# A nanobody against a gamma-butyrobetaine hydroxylase-like domain

The target was a gamma-butyrobetaine hydroxylase-like N-terminal domain-containing protein from Hyphomicrobiales.

Target sequence: MGLQPQSTVDGPLFDANDAPEEIVVARGGRDFRMSWTDGSKAETGAEQLRLRCRCAWCTRARADGEFPNAFEDVAIVAIEPFGAHAAHIRFSDGHDRGIFPWTYLRGIATGAAEAAVRPRG

Starting nanobody, numbered sequentially like the target: QVQLQESGGGLVQAGGSLRLSCAASGNVNSGWSFGWYRQAPGKEREFVAGIYKTLTIYADSVKGRFTISRDNAKNTVYLQMNSLKPEDTAVYYCAAKAPYEIDPYWGQGTQVTVSS

This is the structural model for those sequences.
């Protein structure tokens, strides 16, 4: 009986493998760079991550029209895995509720979420 | 209940190397993540490196000079520190975090002093 390949048929395991192999936090925490095993790379800034936080408080602030359109000088002060599928990111403005799935982080860094940075005026 | 014990700190000349170890005891497994932080006198604690399974995370000030690694069988995380500079002088802290937890456990720290 030969070994069966570990396939993507079970869904979530393949999404967990979207985690990068390496992250570099640059410029005192203001930049965030990711590298994957296939050689692909992506980069974004701490402000771009902060602007796109989807925690309950940020979601409510957007719904109430009170979410800022900029976070000047914000930096990543801690980044830690949160289970297999996400990163917990803490910011220099004291915001510590940021849970970012790896797939979402990749989307931010590749520009898939650029609309979220537009001014809300 | 988790306890972390750092070791390997000391005095070294600029350009030298040190290897820090963080031995974890208690209910720690491969699903936990580890990190190294450092705090210089008069400064806030800053992130240095992290590891989770095959993912590594580095501050760019140490990327290429420091390497984080983990031995799951020993529940020990290492920080290999090469090409040390005086600005690397700090107390280095190990942190460990269970899956889905917000707050890490911290070690007591180990002093690294790099002389010119």

All structures and binding outcomes described here came from prediction, and none was measured.

## Around the target's Pro81 and Phe82

The first trial made the substitution Tyr52→Asn in the binder's second complementarity-determining region (CDR2), where the tyrosine lay against the target's Pro81 and Ala84. The predicted effect on binding, judged against the starting nanobody, was an improvement, and the variant became the working design. Asn52 kept the contact with Pro81 and gave up Ala84, while the binder's Leu55 gained the target's Glu21. The smaller residue may have let the loop settle differently in this setting.

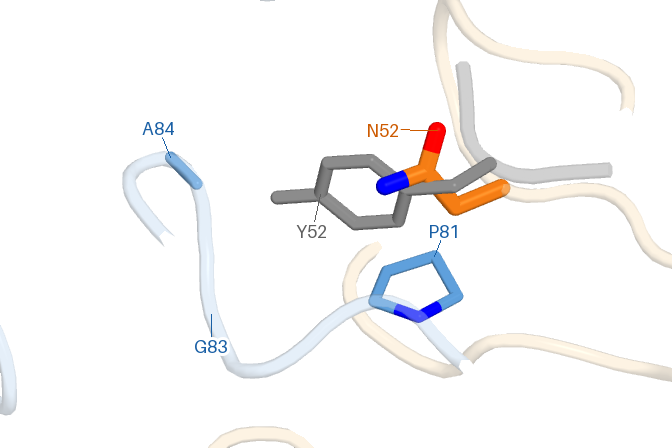
Tyr52→Asn beside target Pro81, Gly83 and Ala84, with the old side chain in gray, the new one in orange and target residues in blue. These views use one predicted model apiece and draw its polar contacts as dashes; the text goes by what most predictions agree on, which may be fewer bonds.

Trial 2 introduced Tyr100→Asp in CDR3, replacing a ring that rested on the target's Phe82 and Gly83. The variant was predicted to bind far less avidly than the working design and was set aside. Asp100 only grazed Phe82, although the binder's Pro99 gained a backbone hydrogen bond with Gly83. A short, negatively charged side chain is costly to strip of water and was probably a poor partner for the phenylalanine ring.

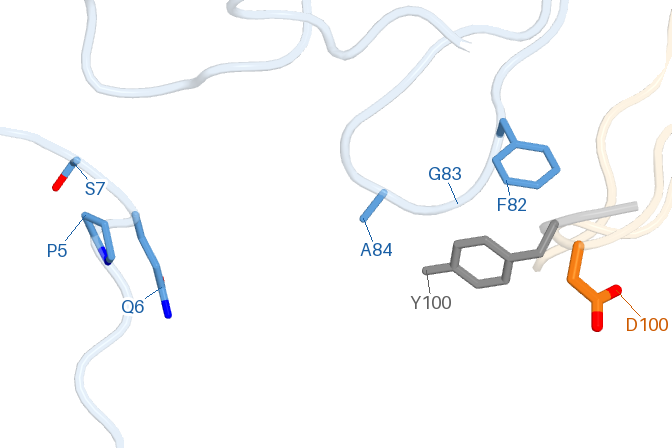
Tyr100→Asp, with target residues Pro5 to Ser7 and Phe82 to Ala84.

Trial 3 replaced the same tyrosine, over the target's Phe82 and Gly83, with a neutral amide. With Tyr100→Gln, the binder ended up binding worse in the prediction, so the tyrosine stayed. Gln100 held on to Phe82 but lost Gly83. The penalty was smaller than with aspartate, which suggested that a longer, uncharged side chain was easier to accommodate, though at this stage it did not match the ring.

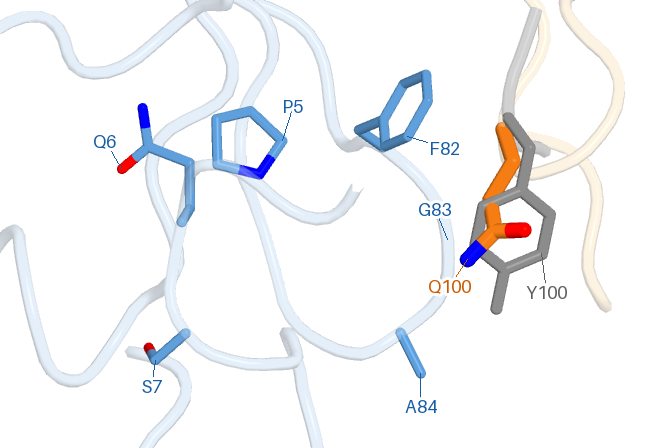
Tyr100→Gln, with target residues Pro5 to Ser7 and Phe82 to Ala84.

Trial 4 moved to CDR1 with Ser33→Phe, at a serine that touched the target's Pro81. When it was introduced into the working design, predicted binding improved, and the substitution was carried forward. Phe33 covered the target's Glu80 as well as Pro81. Nearby, the binder's Leu55 took over from Asn52 against Pro81, and its Pro99 formed a backbone hydrogen bond with the target's Gly83. Aromatic rings often stack well on proline, and the broad, flat face probably suited this stretch of strand.

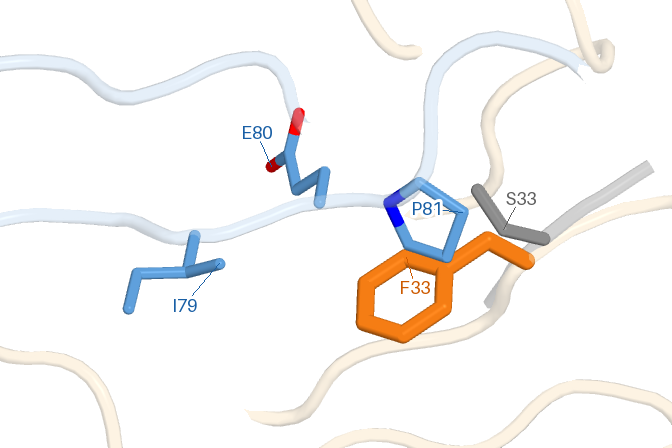
Ser33→Phe beside target Ile79, Glu80 and Pro81.

## CDR2 and the neighbouring loops

Trial 5 combined two substitutions, Leu55→Val/Ile102→Phe. In CDR2, Leu55 touched the target's Pro20 through Ile23, Pro81 and Trp102. In CDR3, Ile102 lay against the target's Phe82 and His88 and made a backbone hydrogen bond to its Arg90. Introducing the pair kept the predicted affinity about the same, and neither was adopted.

Val55 retained only Ile23, and the binder's Asn52 returned to Pro81. Phe102 reached further, to the target's Arg97 and Ile99, but lost the bond to Arg90. A gain at one site may have offset a loss at the other, or both changes may have mattered little.

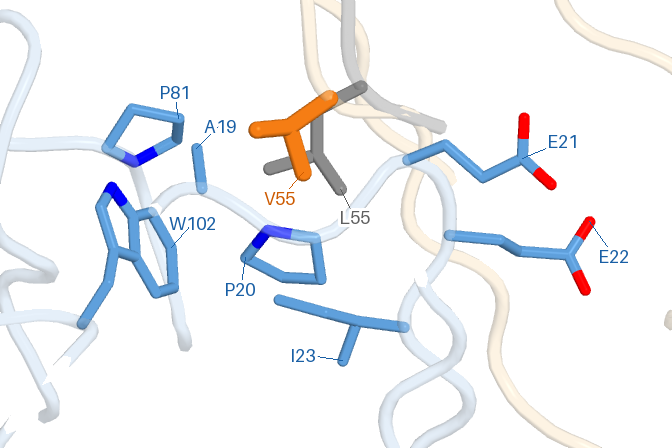
Leu55→Val among target residues Ala19 to Ile23, Pro81 and Trp102.

Trial 6 made Thr54→Lys in CDR2, where the threonine merely brushed the target's Pro20 and Glu21. The computed effect on binding was neutral, and Thr54 remained. The lysine reached out to form a hydrogen bond with the backbone of the target's Ala16. Such a bond at the rim of an interface competes with water and restrains a flexible side chain, which may explain the lack of benefit.

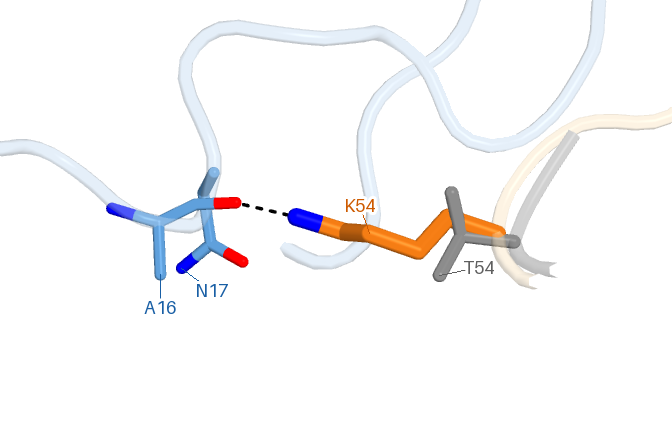
Thr54→Lys, with target Ala16 and Asn17.

Trial 7 tested Phe33→Met, removing the CDR1 ring that covered the target's Glu80 and Pro81. This variant was expected to bind much less avidly than the working design and was dropped. Methionine touched the same residues, and the binder's Asn52 regained Pro81, so the contacts alone did not explain the loss. A flexible chain may have been a poor stand-in for a rigid aromatic face.

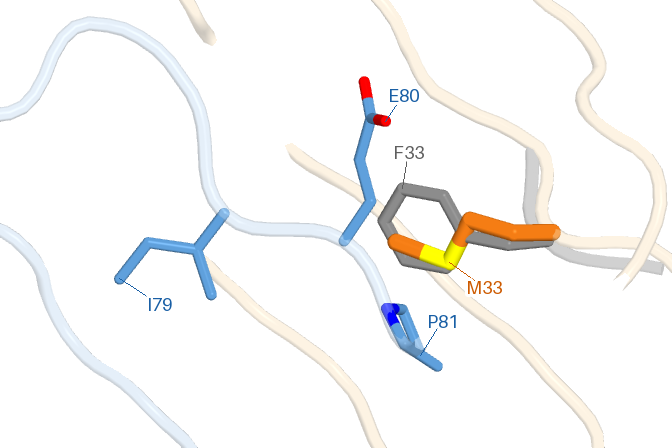
Phe33→Met beside target Ile79, Glu80 and Pro81.

Trial 8 placed Ile57→His in CDR2, where the isoleucine nestled against the target's Ile23 and Ile79. The binder ended up with far worse predicted binding, and Ile57 was retained. The variant could not be placed reliably on the target, so no new contacts could be assigned. The isoleucine had bridged nonpolar side chains from separate target strands, and a polar imidazole probably suited that site in neither shape nor chemistry.

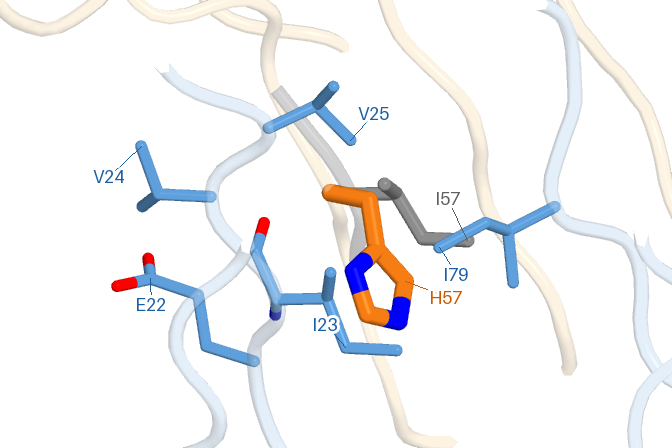
Ile57→His, with the variant laid onto the earlier design's pose, beside target Glu22 to Val25 and Ile79.

Trial 9 returned to the ring over the target's Glu80 and Pro81 with Phe33→Leu. The variant was modelled as a much weaker binder than the working design, which kept Phe33. Leucine still met both residues, and the binder's Thr56 and Tyr58 gained contacts with the target's Glu21 and Glu22, respectively. However, the hydrogen bonds from binder Tyr37 to target Glu80 and from binder Pro99 to target Gly83 disappeared, as did the contact of binder Ile102 with target Phe82. Together with the methionine result, this suggested that position 33 needed aromatic shape as well as hydrophobicity.

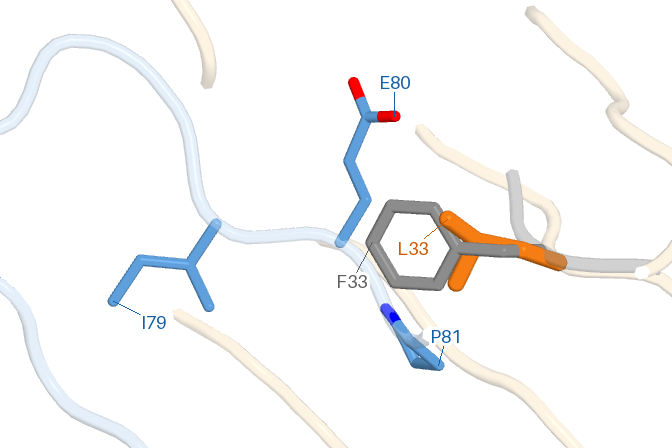
Phe33→Leu beside target Ile79, Glu80 and Pro81.

## The target surface from Glu80 to Arg90

Trial 10 made Ile102→Tyr/Pro104→Arg in CDR3. Ile102 sat against the target's Phe82 and His88, with its backbone bonded to the target's Arg90, which Pro104 only skimmed. When the pair entered the working design, predicted binding improved, and both substitutions were carried forward.

Tyr102 extended to the target's Arg97 and Ile99 while preserving the isoleucine's contacts, including the backbone bond that Phe102 had lacked in trial 5. Arg104 formed a salt bridge with the target's Glu80 and lay alongside Arg90, despite their like charges. Elsewhere, the binder's Lys97 settled against His88, while its Leu55 left target Pro81 and its Pro99 lost the bond to target Gly83. Wider aromatic coverage and the new charge pair were both plausible contributors, but neither substitution was tested alone.

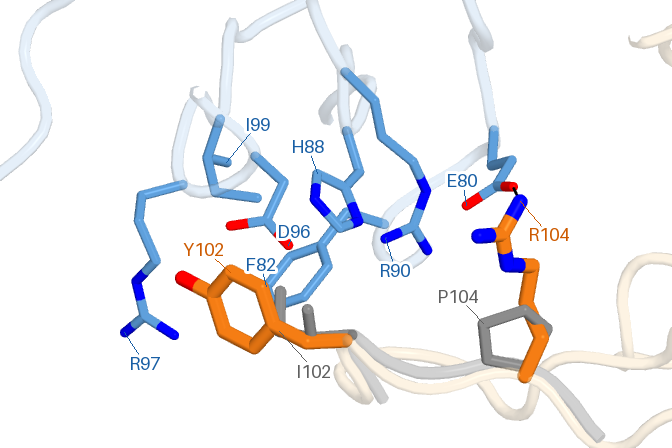
Ile102→Tyr/Pro104→Arg, with target Glu80, Phe82, His88, Arg90, Arg97 and Ile99.

Trial 11 introduced Asn52→Tyr/Thr54→Ser in CDR2. In the working design, Asn52 now touched the target's Pro81, and Thr54 lay at the fringe of its Pro20 and Glu21. The pair left the computed affinity essentially unchanged and was not kept. Tyr52 met Pro81 and hydrogen-bonded to the backbone of the target's Gly83, while Ser54 just reached Glu21. Restoring the tyrosine thus brought no evident penalty, so the advantage of asparagine in trial 1 may have depended on the surrounding residues.

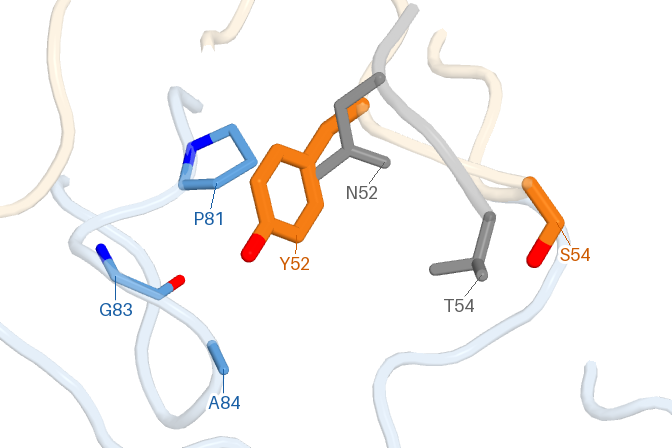
Asn52→Tyr/Thr54→Ser, with target Pro81, Gly83 and Ala84.

Trial 12 repeated Tyr100→Gln, with the tyrosine still resting on the target's Phe82 and Gly83. The predicted effect, judged against the working design, was neutral, and Tyr100 stayed. This time glutamine kept Gly83 and lost Phe82. The same substitution had been harmful in trial 3, before the binder acquired Phe33, Tyr102 and Arg104. Those additions may have made the interface less dependent on position 100.

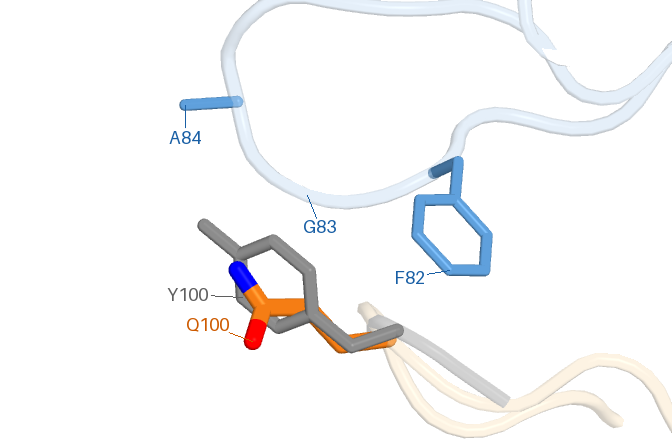
Tyr100→Gln beside target Phe82, Gly83 and Ala84.

## The paired strands and the tip of CDR3

Trial 13 made Thr56→Arg at a CDR2 residue whose backbone was hydrogen-bonded to the backbones of the target's Glu21 and Ile23. The variant was expected to bind about as well as the working design and was not adopted. Arg56 made the same bonds and added no salt bridge to the nearby glutamates. Recognition here appeared to rest on main-chain pairing, which either side chain could support.

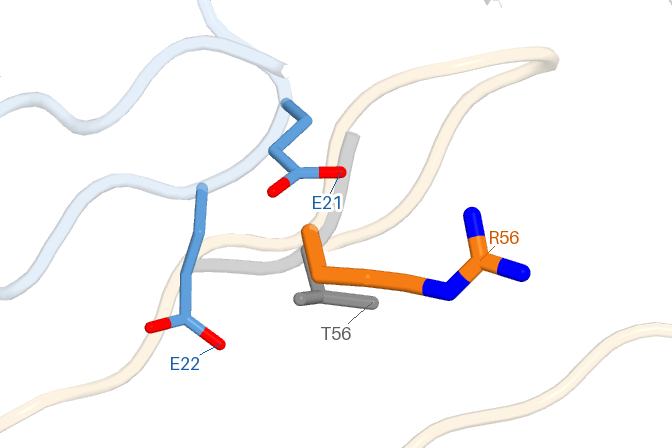
Thr56→Arg beside target Glu21 and Glu22.

Trial 14 tested Leu55→Ile, at the leucine that spanned the target's Pro20 through Ile23 and Trp102. In the prediction, the binder ended up binding about as well as before, and leucine was retained. Ile55 touched the target's Ala19 and Trp102, and the binder's Lys97 lost a hydrogen bond to the backbone of target Pro81. That the contacts could shift so much with so little consequence suggested a forgiving site.

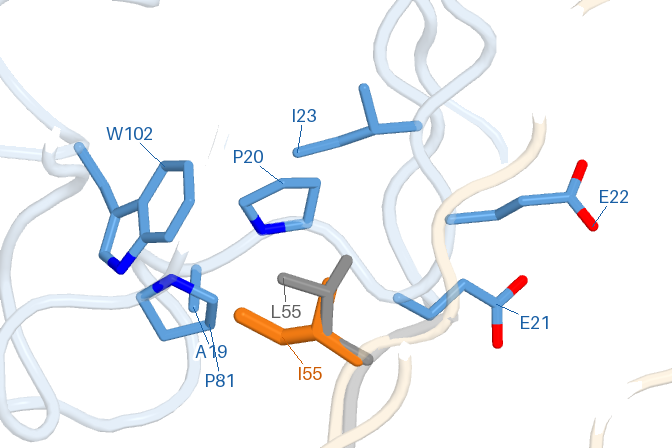
Leu55→Ile among target residues Ala19 to Ile23, Pro81 and Trp102.

Trial 15 introduced Ala59→Gln in CDR2, where the alanine scarcely reached the target's Val25. The variant was no different from the working design in modelled binding and was left aside. Glutamine made fuller contact with Val25, but laying a flexible, polar side chain against a small nonpolar one probably offered little net reward.

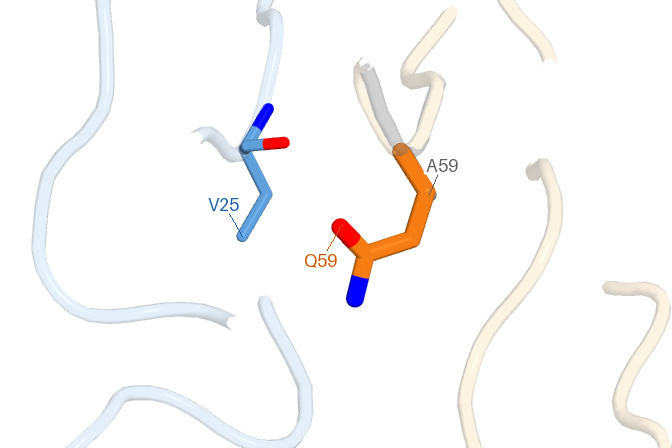
Ala59→Gln beside target Val25.

Trial 16 combined Leu55→Thr/Tyr100→Arg. The leucine lay along the target's Pro20 through Ile23 and Trp102, and the tyrosine over its Phe82 and Gly83. When both were introduced, predicted binding held steady, and the working design stayed as it was. Thr55 touched Pro20 and Ile23 and hydrogen-bonded to the Pro20 backbone, while Arg100 leaned on Phe82. The binder's Ile57 gained target Pro81, whereas its Lys97 lost the bond to that residue and its packing against target His88. Arginine can lie favorably against an aromatic ring, which may have set it apart from aspartate, although the two were tested in different backgrounds.

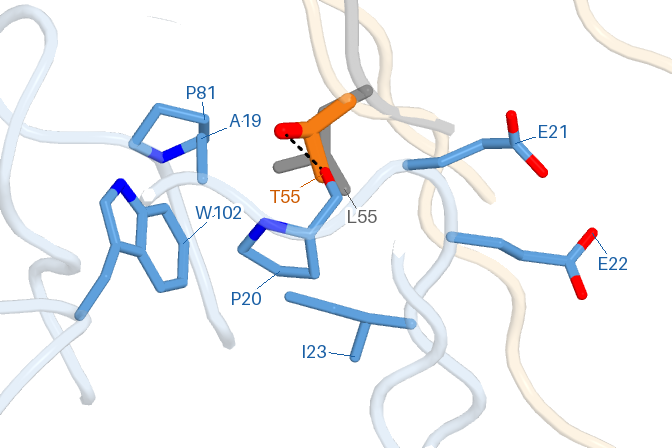
Leu55→Thr among target residues Ala19 to Ile23, Pro81 and Trp102.

Trial 17 made Tyr100→Phe, removing the hydroxyl from the ring over the target's Phe82 and Gly83. Introducing it kept the predicted affinity about the same, and it was not carried forward. Phe100 preserved both contacts, which implied that the hydroxyl contributed little.

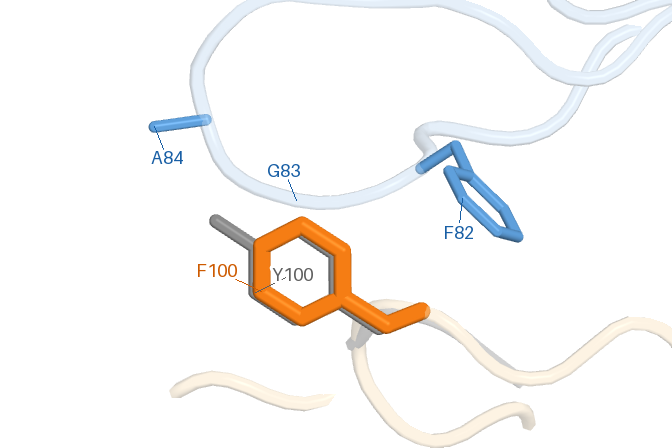
Tyr100→Phe beside target Phe82, Gly83 and Ala84.

## The interface as a whole

The best design overall emerged from trial 10 and carried Ser33→Phe/Tyr52→Asn/Ile102→Tyr/Pro104→Arg. It was predicted to bind far better than the starting nanobody, and its interface was modelled with confidence.

Final sequence: QVQLQESGGGLVQAGGSLRLSCAASGNVNSGWFFGWYRQAPGKEREFVAGINKTLTIYADSVKGRFTISRDNAKNTVYLQMNSLKPEDTAVYYCAAKAPYEYDRYWGQGTQVTVSS

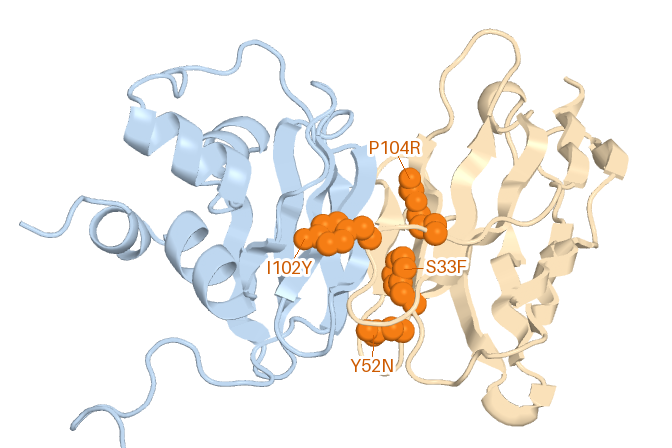
The whole final complex, with the target in pale blue, the binder in pale orange and the side chains that differ from the start as orange spheres.

The predictions favored a binder that paired its CDR2 with the target strand from Glu21 to Val25, through the backbones of Thr56, Tyr58 and the adjoining framework residue Asp60. The binder's Lys63 added a salt bridge to target Glu22, and its Tyr37 a hydrogen bond to target Glu80, though neither was varied. The clearest side-chain preferences were for nonpolar isoleucine at binder position 57, against the target's Ile23 and Ile79, and aromatic phenylalanine at position 33, over its Glu80 and Pro81.

In CDR3, the predictions favored Tyr102 and Arg104 as a pair, with the ring across the target's Phe82, His88, Arg97 and Ile99 and the positive charge beside its Glu80. Asparagine at binder position 52 helped in the starting context. Positions 54, 55, 56 and 59 tolerated the alternatives tried without benefiting, and position 100 was served well by an aromatic ring, though it accepted other residues in the final background. The choices to avoid were methionine or leucine at 33, histidine at 57 and, at least before the other loop contacts had been extended, aspartate or glutamine at 100.